# Binding the helices and loops of 2'-deoxynucleoside 5'-phosphate N-hydrolase 1

The surface covered here belongs to putative 2'-deoxynucleoside 5'-phosphate N-hydrolase 1. One target helix presents a phenylalanine among charged side chains, with loops and another helix nearby. A three-helix minibinder of 71 residues lies across this patch.

Target sequence: MKIYFAGSIRGGREDKELYFKLIESLAEHGQVLTEHIGNSNLGEFGEQHDDKVIYDRDMAWVKEANVIIAEVSTPSLGVGYEIGQAEMMGKKILCLYRNGQNKKLSAMISGNKNIKIVKYDCLNDAITIIDHFFKNIS

Starting binder: MIEFNIKSPRLRRKLRKILRRAERGGFSERKLRRIADKFERWLEERGENLSDEEILDLFFDVFWEVWVYGR

A model of the two together, with the target as the first chain:
Amino acid sequence: MKIYFAGSIRGGREDKELYFKLIESLAEHGQVLTEHIGNSNLGEFGEQHDDKVIYDRDMAWVKEANVIIAEVSTPSLGVGYEIGQAEMMGKKILCLYRNGQNKKLSAMISGNKNIKIVKYDCLNDAITIIDHFFKNIS
Amino acid sequence: MIEFNIKSPRLRRKLRKILRRAERGGFSERKLRRIADKFERWLEERGENLSDEEILDLFFDVFWEVWVYGR
Repeated sequence: MKIYFAGSIRGGREDKELYFKLIESLAEHGQVLTEHIGNSNLGEFGEQHDDKVIYDRDMAWVKEANVIIAEVSTPSLGVGYEIGQAEMMGKKILCLYRNGQNKKLSAMISGNKNIKIVKYDCLNDAITIIDHFFKNIS
Repeated sequence: MIEFNIKSPRLRRKLRKILRRAERGGFSERKLRRIADKFERWLEERGENLSDEEILDLFFDVFWEVWVYGR
């Protein structure tokens, strides 16, 4: 089982810490894609090619993955794009959205019947949701 | 094996925990070592006047630089 985790790079330190805890939990269910195949070219790309390298790598990861786990509490165009591409590729998709903020989940996600969206309050809720999700797709 | 030149023992422990979680999440030792090396260079360039929070923010900036941007 190959897993791609999508999260906002615009989130603060708290979001980044949460993402690592989620990635650690996901690793109990399969291989989380954290390395591009053939990392030999990292650091060889100049700034004028940085966006292309990121796009190519992330799309290769989405294509390689069987499952996409997206944390969507912080709005991100990149995460939204990856979800859309994964859906068109027929991937299994779980979106995690944290309750309790005045942030609104985009209708493009919340209204999408082809993806599973689950709201959570804390890390333990999210871990339980992840465990249930993987049991249902086995 | 990864050691940080940081005065705060609490912050050193926190950074090690983050790296350990990343390793359990599937990050290779090679990538984590590259992140640690780059973080130490960035920390040295900015001097000794950073707060623990600023150091932690710097660490995440470097982590994303290596992981997301490949730099």

All structures and binding outcomes here are computed predictions, not measurements.

Each design edits the template, the best binder so far, and edits carry forward only when it is replaced. Target residues are always labelled as such; the others belong to the binder.

## The tail and helices 1 and 3

The sequence containing V68S+G70Q is predicted to bind about as tightly as the starting template. In the template's C-terminal tail, the Val68 backbone hydrogen-bonds to target Arg57, while Gly70 has no stable partner. The variant cannot be placed reliably, so its contacts are unknown.

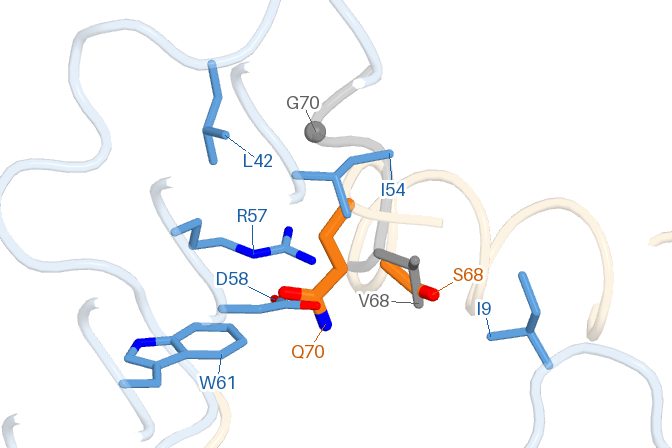
V68S+G70Q near target Ile9, Arg57 and Asp58, with old side chains gray, new ones orange and target residues blue. Only one of the repeated predictions is pictured each time, with dashes for its possible hydrogen bonds; some don't hold up in repeat predictions, and the text doesn't count them.

Adding G25S+D57L should make binding weaker. Gly25 in helix 1 grazes target Ile23, Glu24 and their neighbors, and Asp57 in helix 3 forms a salt bridge with target Arg13. The new arrangement is uncertain, but crowding or the missing charge could be responsible.

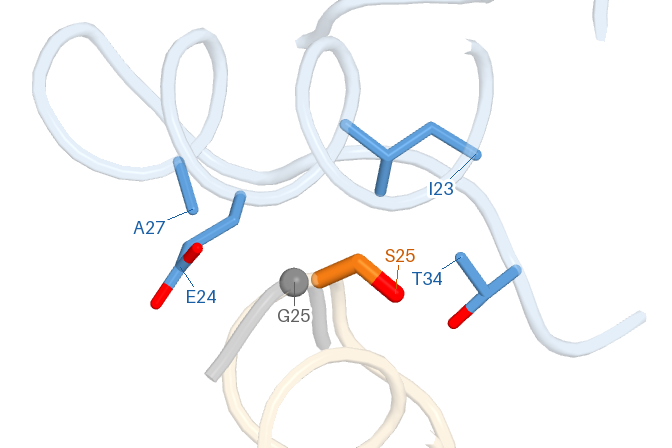
G25S with target Ile23, Glu24, Ala27 and Thr34.

The R21I+W67Y+V68S variant shows improved predicted binding and becomes the template. In helix 1, Ile21 gives up arginine's salt bridge with target Glu24 but adds nonpolar contact with target Phe20. Positions 67 and 68 lose their backbone hydrogen bonds to target Arg57. Instead, Tyr67, ending helix 3, hydrogen-bonds to the backbone of target Leu33 and rests against target Thr34 and Trp61. Better packing may outweigh the losses, though no edit is isolated.

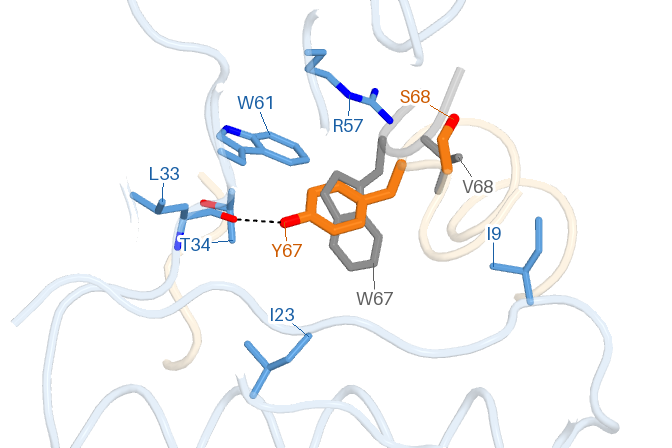
W67Y+V68S with target Leu33, Thr34, Arg57 and Trp61.

Relative to the template, I18F+L56Q weakens the modelled association. Ile18 in helix 1 touches target Phe20, and Leu56 in helix 3 lies along target Arg13. Without a dependable new structure, we can only suspect that phenylalanine is too bulky or glutamine too polar.

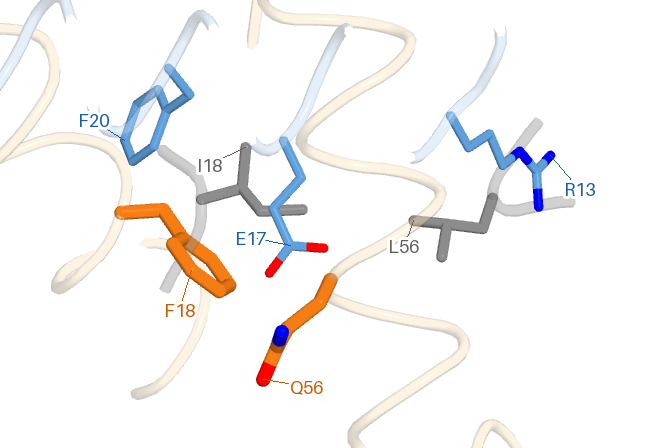
I18F+L56Q with target Arg13, Glu17 and Phe20.

## The rim and the target's loops

The sequence containing R34I+F63I+R71W is predicted to bind more loosely. Position 34 in helix 2 loses contact with target Phe45, while Ile63 still meets target Phe20, as Phe63 does. The terminal residue shifts from target Ile54 to target Gly46, Glu47 and His49. The salt bridge from Lys14 to target Glu17 also disappears, so the cost may be spread widely.

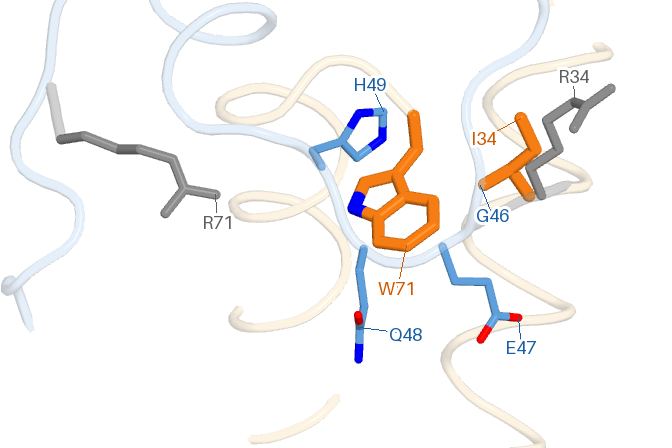
R34I+R71W with target Gly46, Glu47, Gln48 and His49.

Adding R24H+Y67L should make binding much weaker. Arg24 pairs with target Glu24, a job that shorter, mostly neutral histidine would do poorly. Leucine lacks both the hydroxyl and the ring of Tyr67, which engages target Leu33 and Trp61. Either loss could matter, but the variant's placement is unresolved.

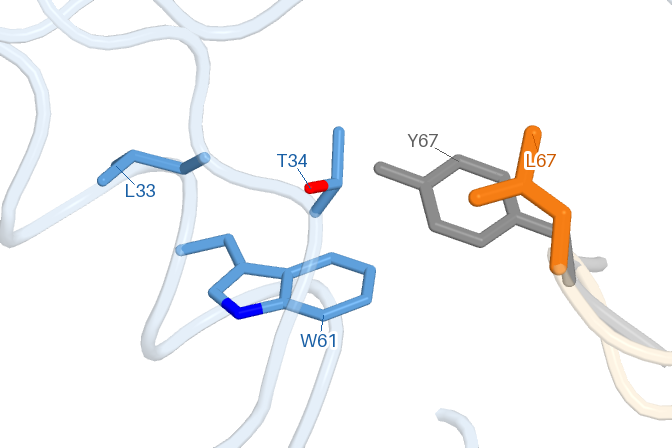
Y67L with target Leu33, Thr34 and Trp61.

The Y69L+G70Q variant shows greatly improved predicted binding and becomes the template. Tyr69 lies against target Phe5 and Ile9, whereas Leu69 fits among target Gly7, Ser8, Ile9 and Tyr19. Gly70 only brushes the surface, but Gln70 pairs backbone to backbone with target Gly7 and Ile9. Its backbone also bonds to target Ser76, and its amide to target Asp58 and Glu82, whose carboxylates are good hydrogen-bond acceptors.

Recall that G70Q brings no gain alongside V68S in the starting binder. Glutamine therefore seems to need the right surroundings, perhaps Leu69 or Tyr67, to seat the tail.

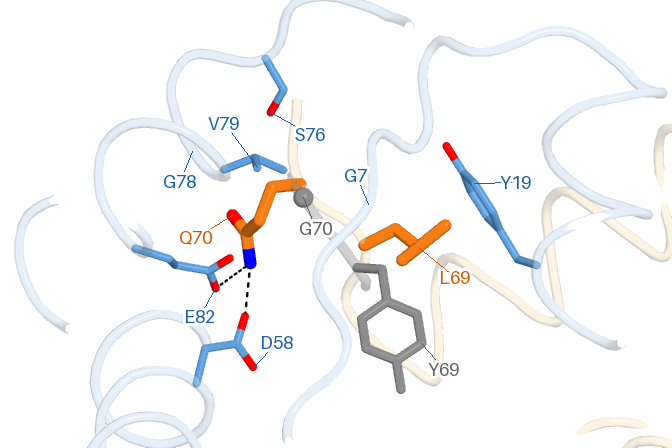
Y69L+G70Q with target Gly7, Tyr19, Asp58, Ser76 and Glu82.

Relative to this template, G26R+R71W greatly weakens the predicted association. Both original residues use their backbones: loop residue Gly26 hydrogen-bonds to target Thr34, and Arg71 to target Ser76, Leu77 and Gly78. No reliable complex emerges, but new side chains could disturb such bonds by changing the backbone's shape or fit.

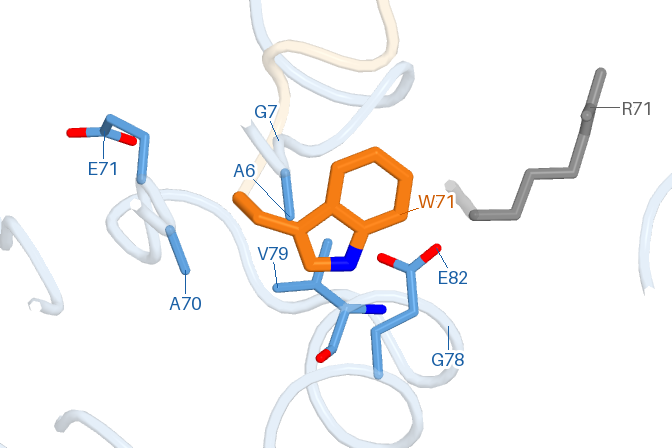
R71W with target Gly7, Gly78, Val79 and Glu82.

The sequence containing D57Q+L69S+R71I is expected to bind far more loosely. Gln57 has no charge to pair with target Arg13, Ser69 offers little nonpolar surface to target Ile9 and Tyr19, and branched Ile71 might distort the tail. These are inferences from the template, since the new geometry is uncertain.

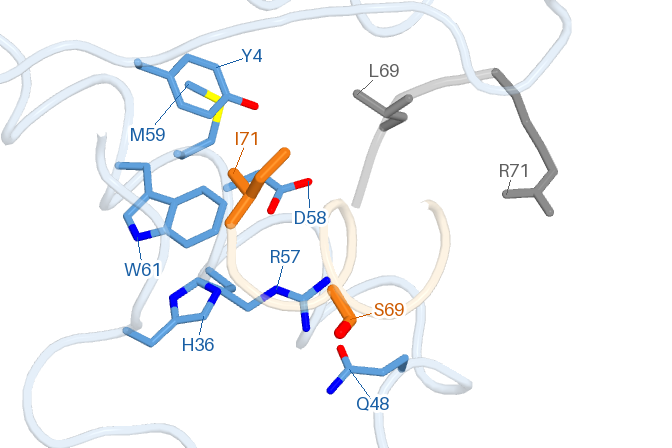
L69S+R71I with target Arg57, Asp58 and Trp61.

## The nonpolar patch and its borders

Adding I18D+D57L should make binding much weaker. Aspartate puts a charge where Ile18 meets target Phe20, and leucine again removes the partner of target Arg13. The variant has no trustworthy placement, but both edits appear to mismatch the facing chemistry.

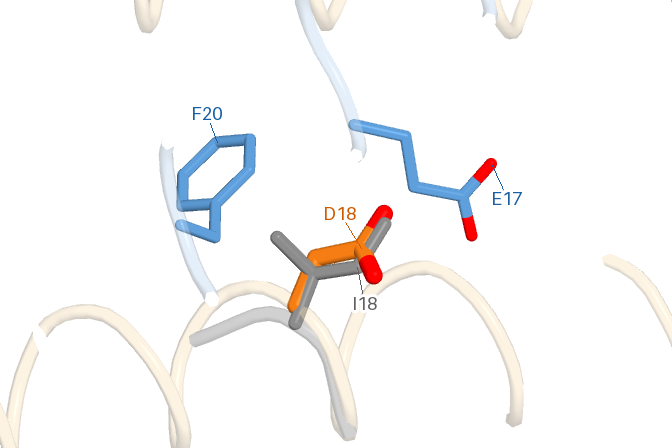
I18D with target Glu17 and Phe20.

The Y67W+S68G variant shows reduced predicted binding. In the current template, Tyr67 hydrogen-bonds to the backbone of target Phe5, and Ser68 to target Arg57. Trp67 instead leans on target Ile23, Leu33 and Thr34 and bonds to target Arg57 through its backbone, while Gly68 makes little contact. The new packing apparently does not repay the lost hydroxyls.

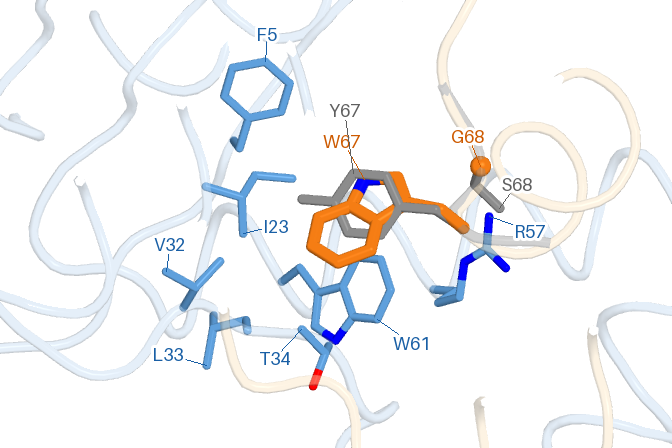
Y67W+S68G with target Phe5, Ile23, Thr34 and Arg57.

Relative to the template, F27W+D57E+R71L greatly weakens the computed association. Loop residue Phe27 sits against target Ile23 and Thr34, where tryptophan may be too large. Glu57 keeps its charge but lengthens the reach toward target Arg13, and Leu71 may unsettle the tail's backbone bonds. With no clear structure, the cause stays open.

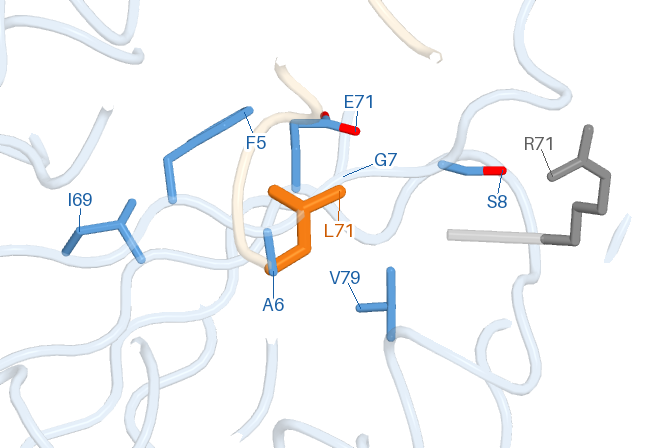
R71L with target Phe5, Gly7, Ser8 and Val79.

## Along the target's charged helix

The sequence containing F60L+D61L is predicted to bind more tightly and becomes the template. In helix 3, Leu60 keeps phenylalanine's contacts with target Arg13, Lys16, Glu17 and Phe20. Position 61 trades a salt bridge with target Lys16 for packing against target Ile9. Better nonpolar fit may explain the gain, even though Gln70 loses its hydrogen bond to target Glu82.

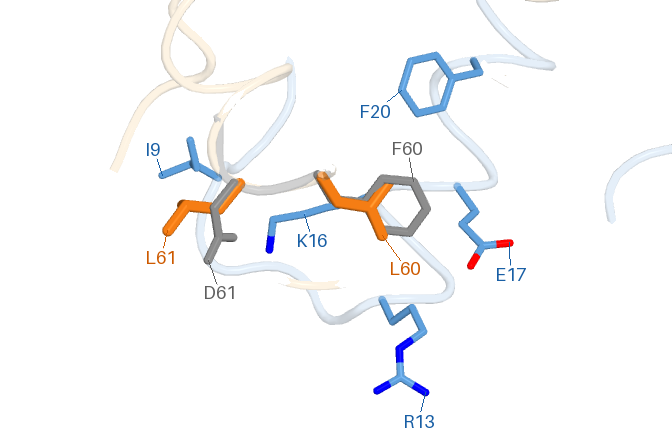
F60L+D61L with target Ile9, Arg13, Lys16, Glu17 and Phe20.

Adding L56I+L60F should make binding much weaker. Both positions keep their partners, including target Arg13, and Gln70 even regains its bond to target Glu82. The contacts do not explain the drop, though leucine's shape may matter at one or both sites.

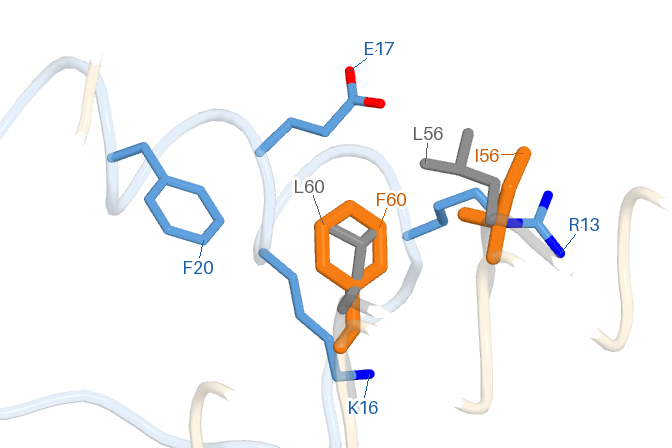
L56I+L60F with target Arg13, Lys16, Glu17 and Phe20.

The K14E+F27L+S28G variant shows greatly reduced predicted binding. Lys14 in helix 1 pairs with target Glu17, which glutamate would probably repel. Leu27 offers less surface to target Ile23 and Thr34, and Gly28 lacks the hydroxyl that bonds to target Glu35. Any of these could contribute, as the variant's position is undetermined.

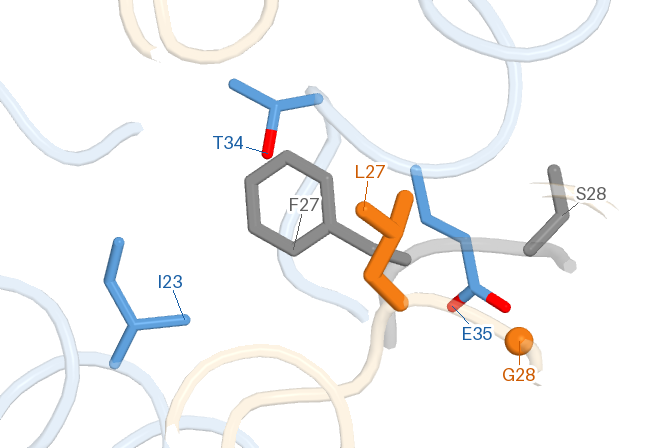
F27L+S28G with target Ile23, Thr34 and Glu35.

Relative to the template, R24Y+L61A weakens the predicted association. Tyr24 still touches target Glu24 but cannot form arginine's salt bridge. Ala61 scarcely reaches target Ile9, and Glu65 loses contact there too. Lost charge pairing and thinner packing are both plausible costs.

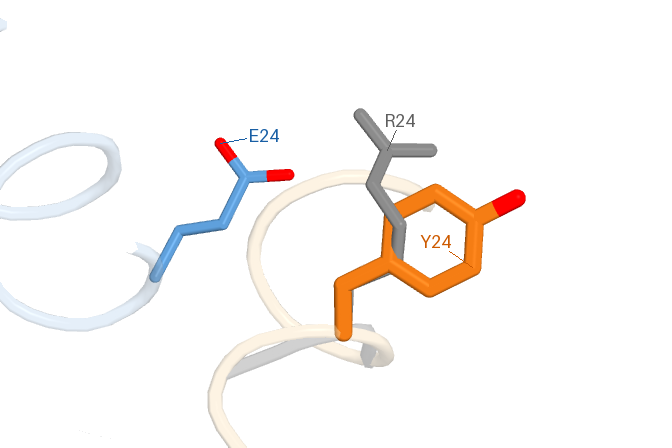
R24Y with target Glu24.

The sequence containing K14Y+R41H is predicted to bind about as tightly as the template, which stays. Tyr14 replaces the salt bridge to target Glu17 with a hydrogen bond, and Glu53 gains a salt bridge with target Arg13, perhaps compensating. Position 41 in helix 2 makes no lasting contact with either side chain.

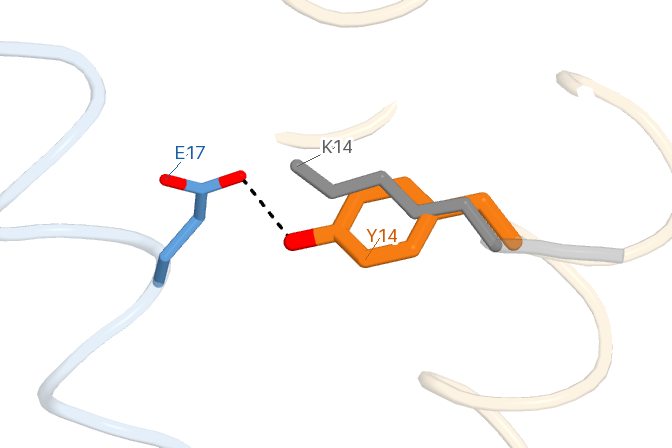
K14Y with target Glu17.

## The whole interface

The best design carries R21I+F60L+D61L+W67Y+V68S+Y69L+G70Q. Its interface is confidently modelled, and its predicted binding is far stronger than the starting binder's.

Final binder: MIEFNIKSPRLRRKLRKILRIAERGGFSERKLRRIADKFERWLEERGENLSDEEILDLFLLVFWEVYSLQR

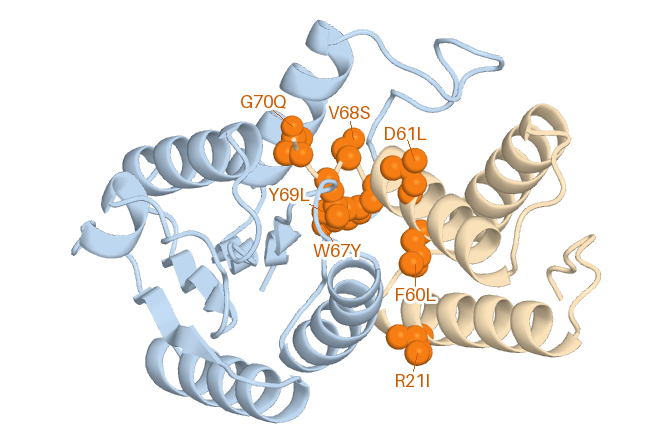
The final complex, with the target pale blue, the binder pale orange and side chains that differ from the start as orange spheres.

Because every design combines edits, preferences at single positions remain inferences. The predictions favor nonpolar cover for target Phe20 from Ile18, Ile21, Leu60, Phe63 and Trp64. Nearby, they favor Phe27 against target Ile23, Leu56 along target Arg13 and Leu61 on target Ile9. Complementary polar groups border this core: Asp57 for target Arg13, Arg24 for target Glu24, and a cation or hydrogen-bond donor at position 14 for target Glu17.

Toward the tail, the predictions favor hydroxyl-bearing Tyr67 and Ser68, nonpolar Leu69, and the amide of Gln70 facing target Asp58, with the backbones of Gln70 and Arg71 bonded to the target's loops. They disfavor designs that put polar residues at the nonpolar positions 18, 56 or 69, add bulk at positions 25 to 27, or replace Arg24, Asp57, Tyr67 or Arg71.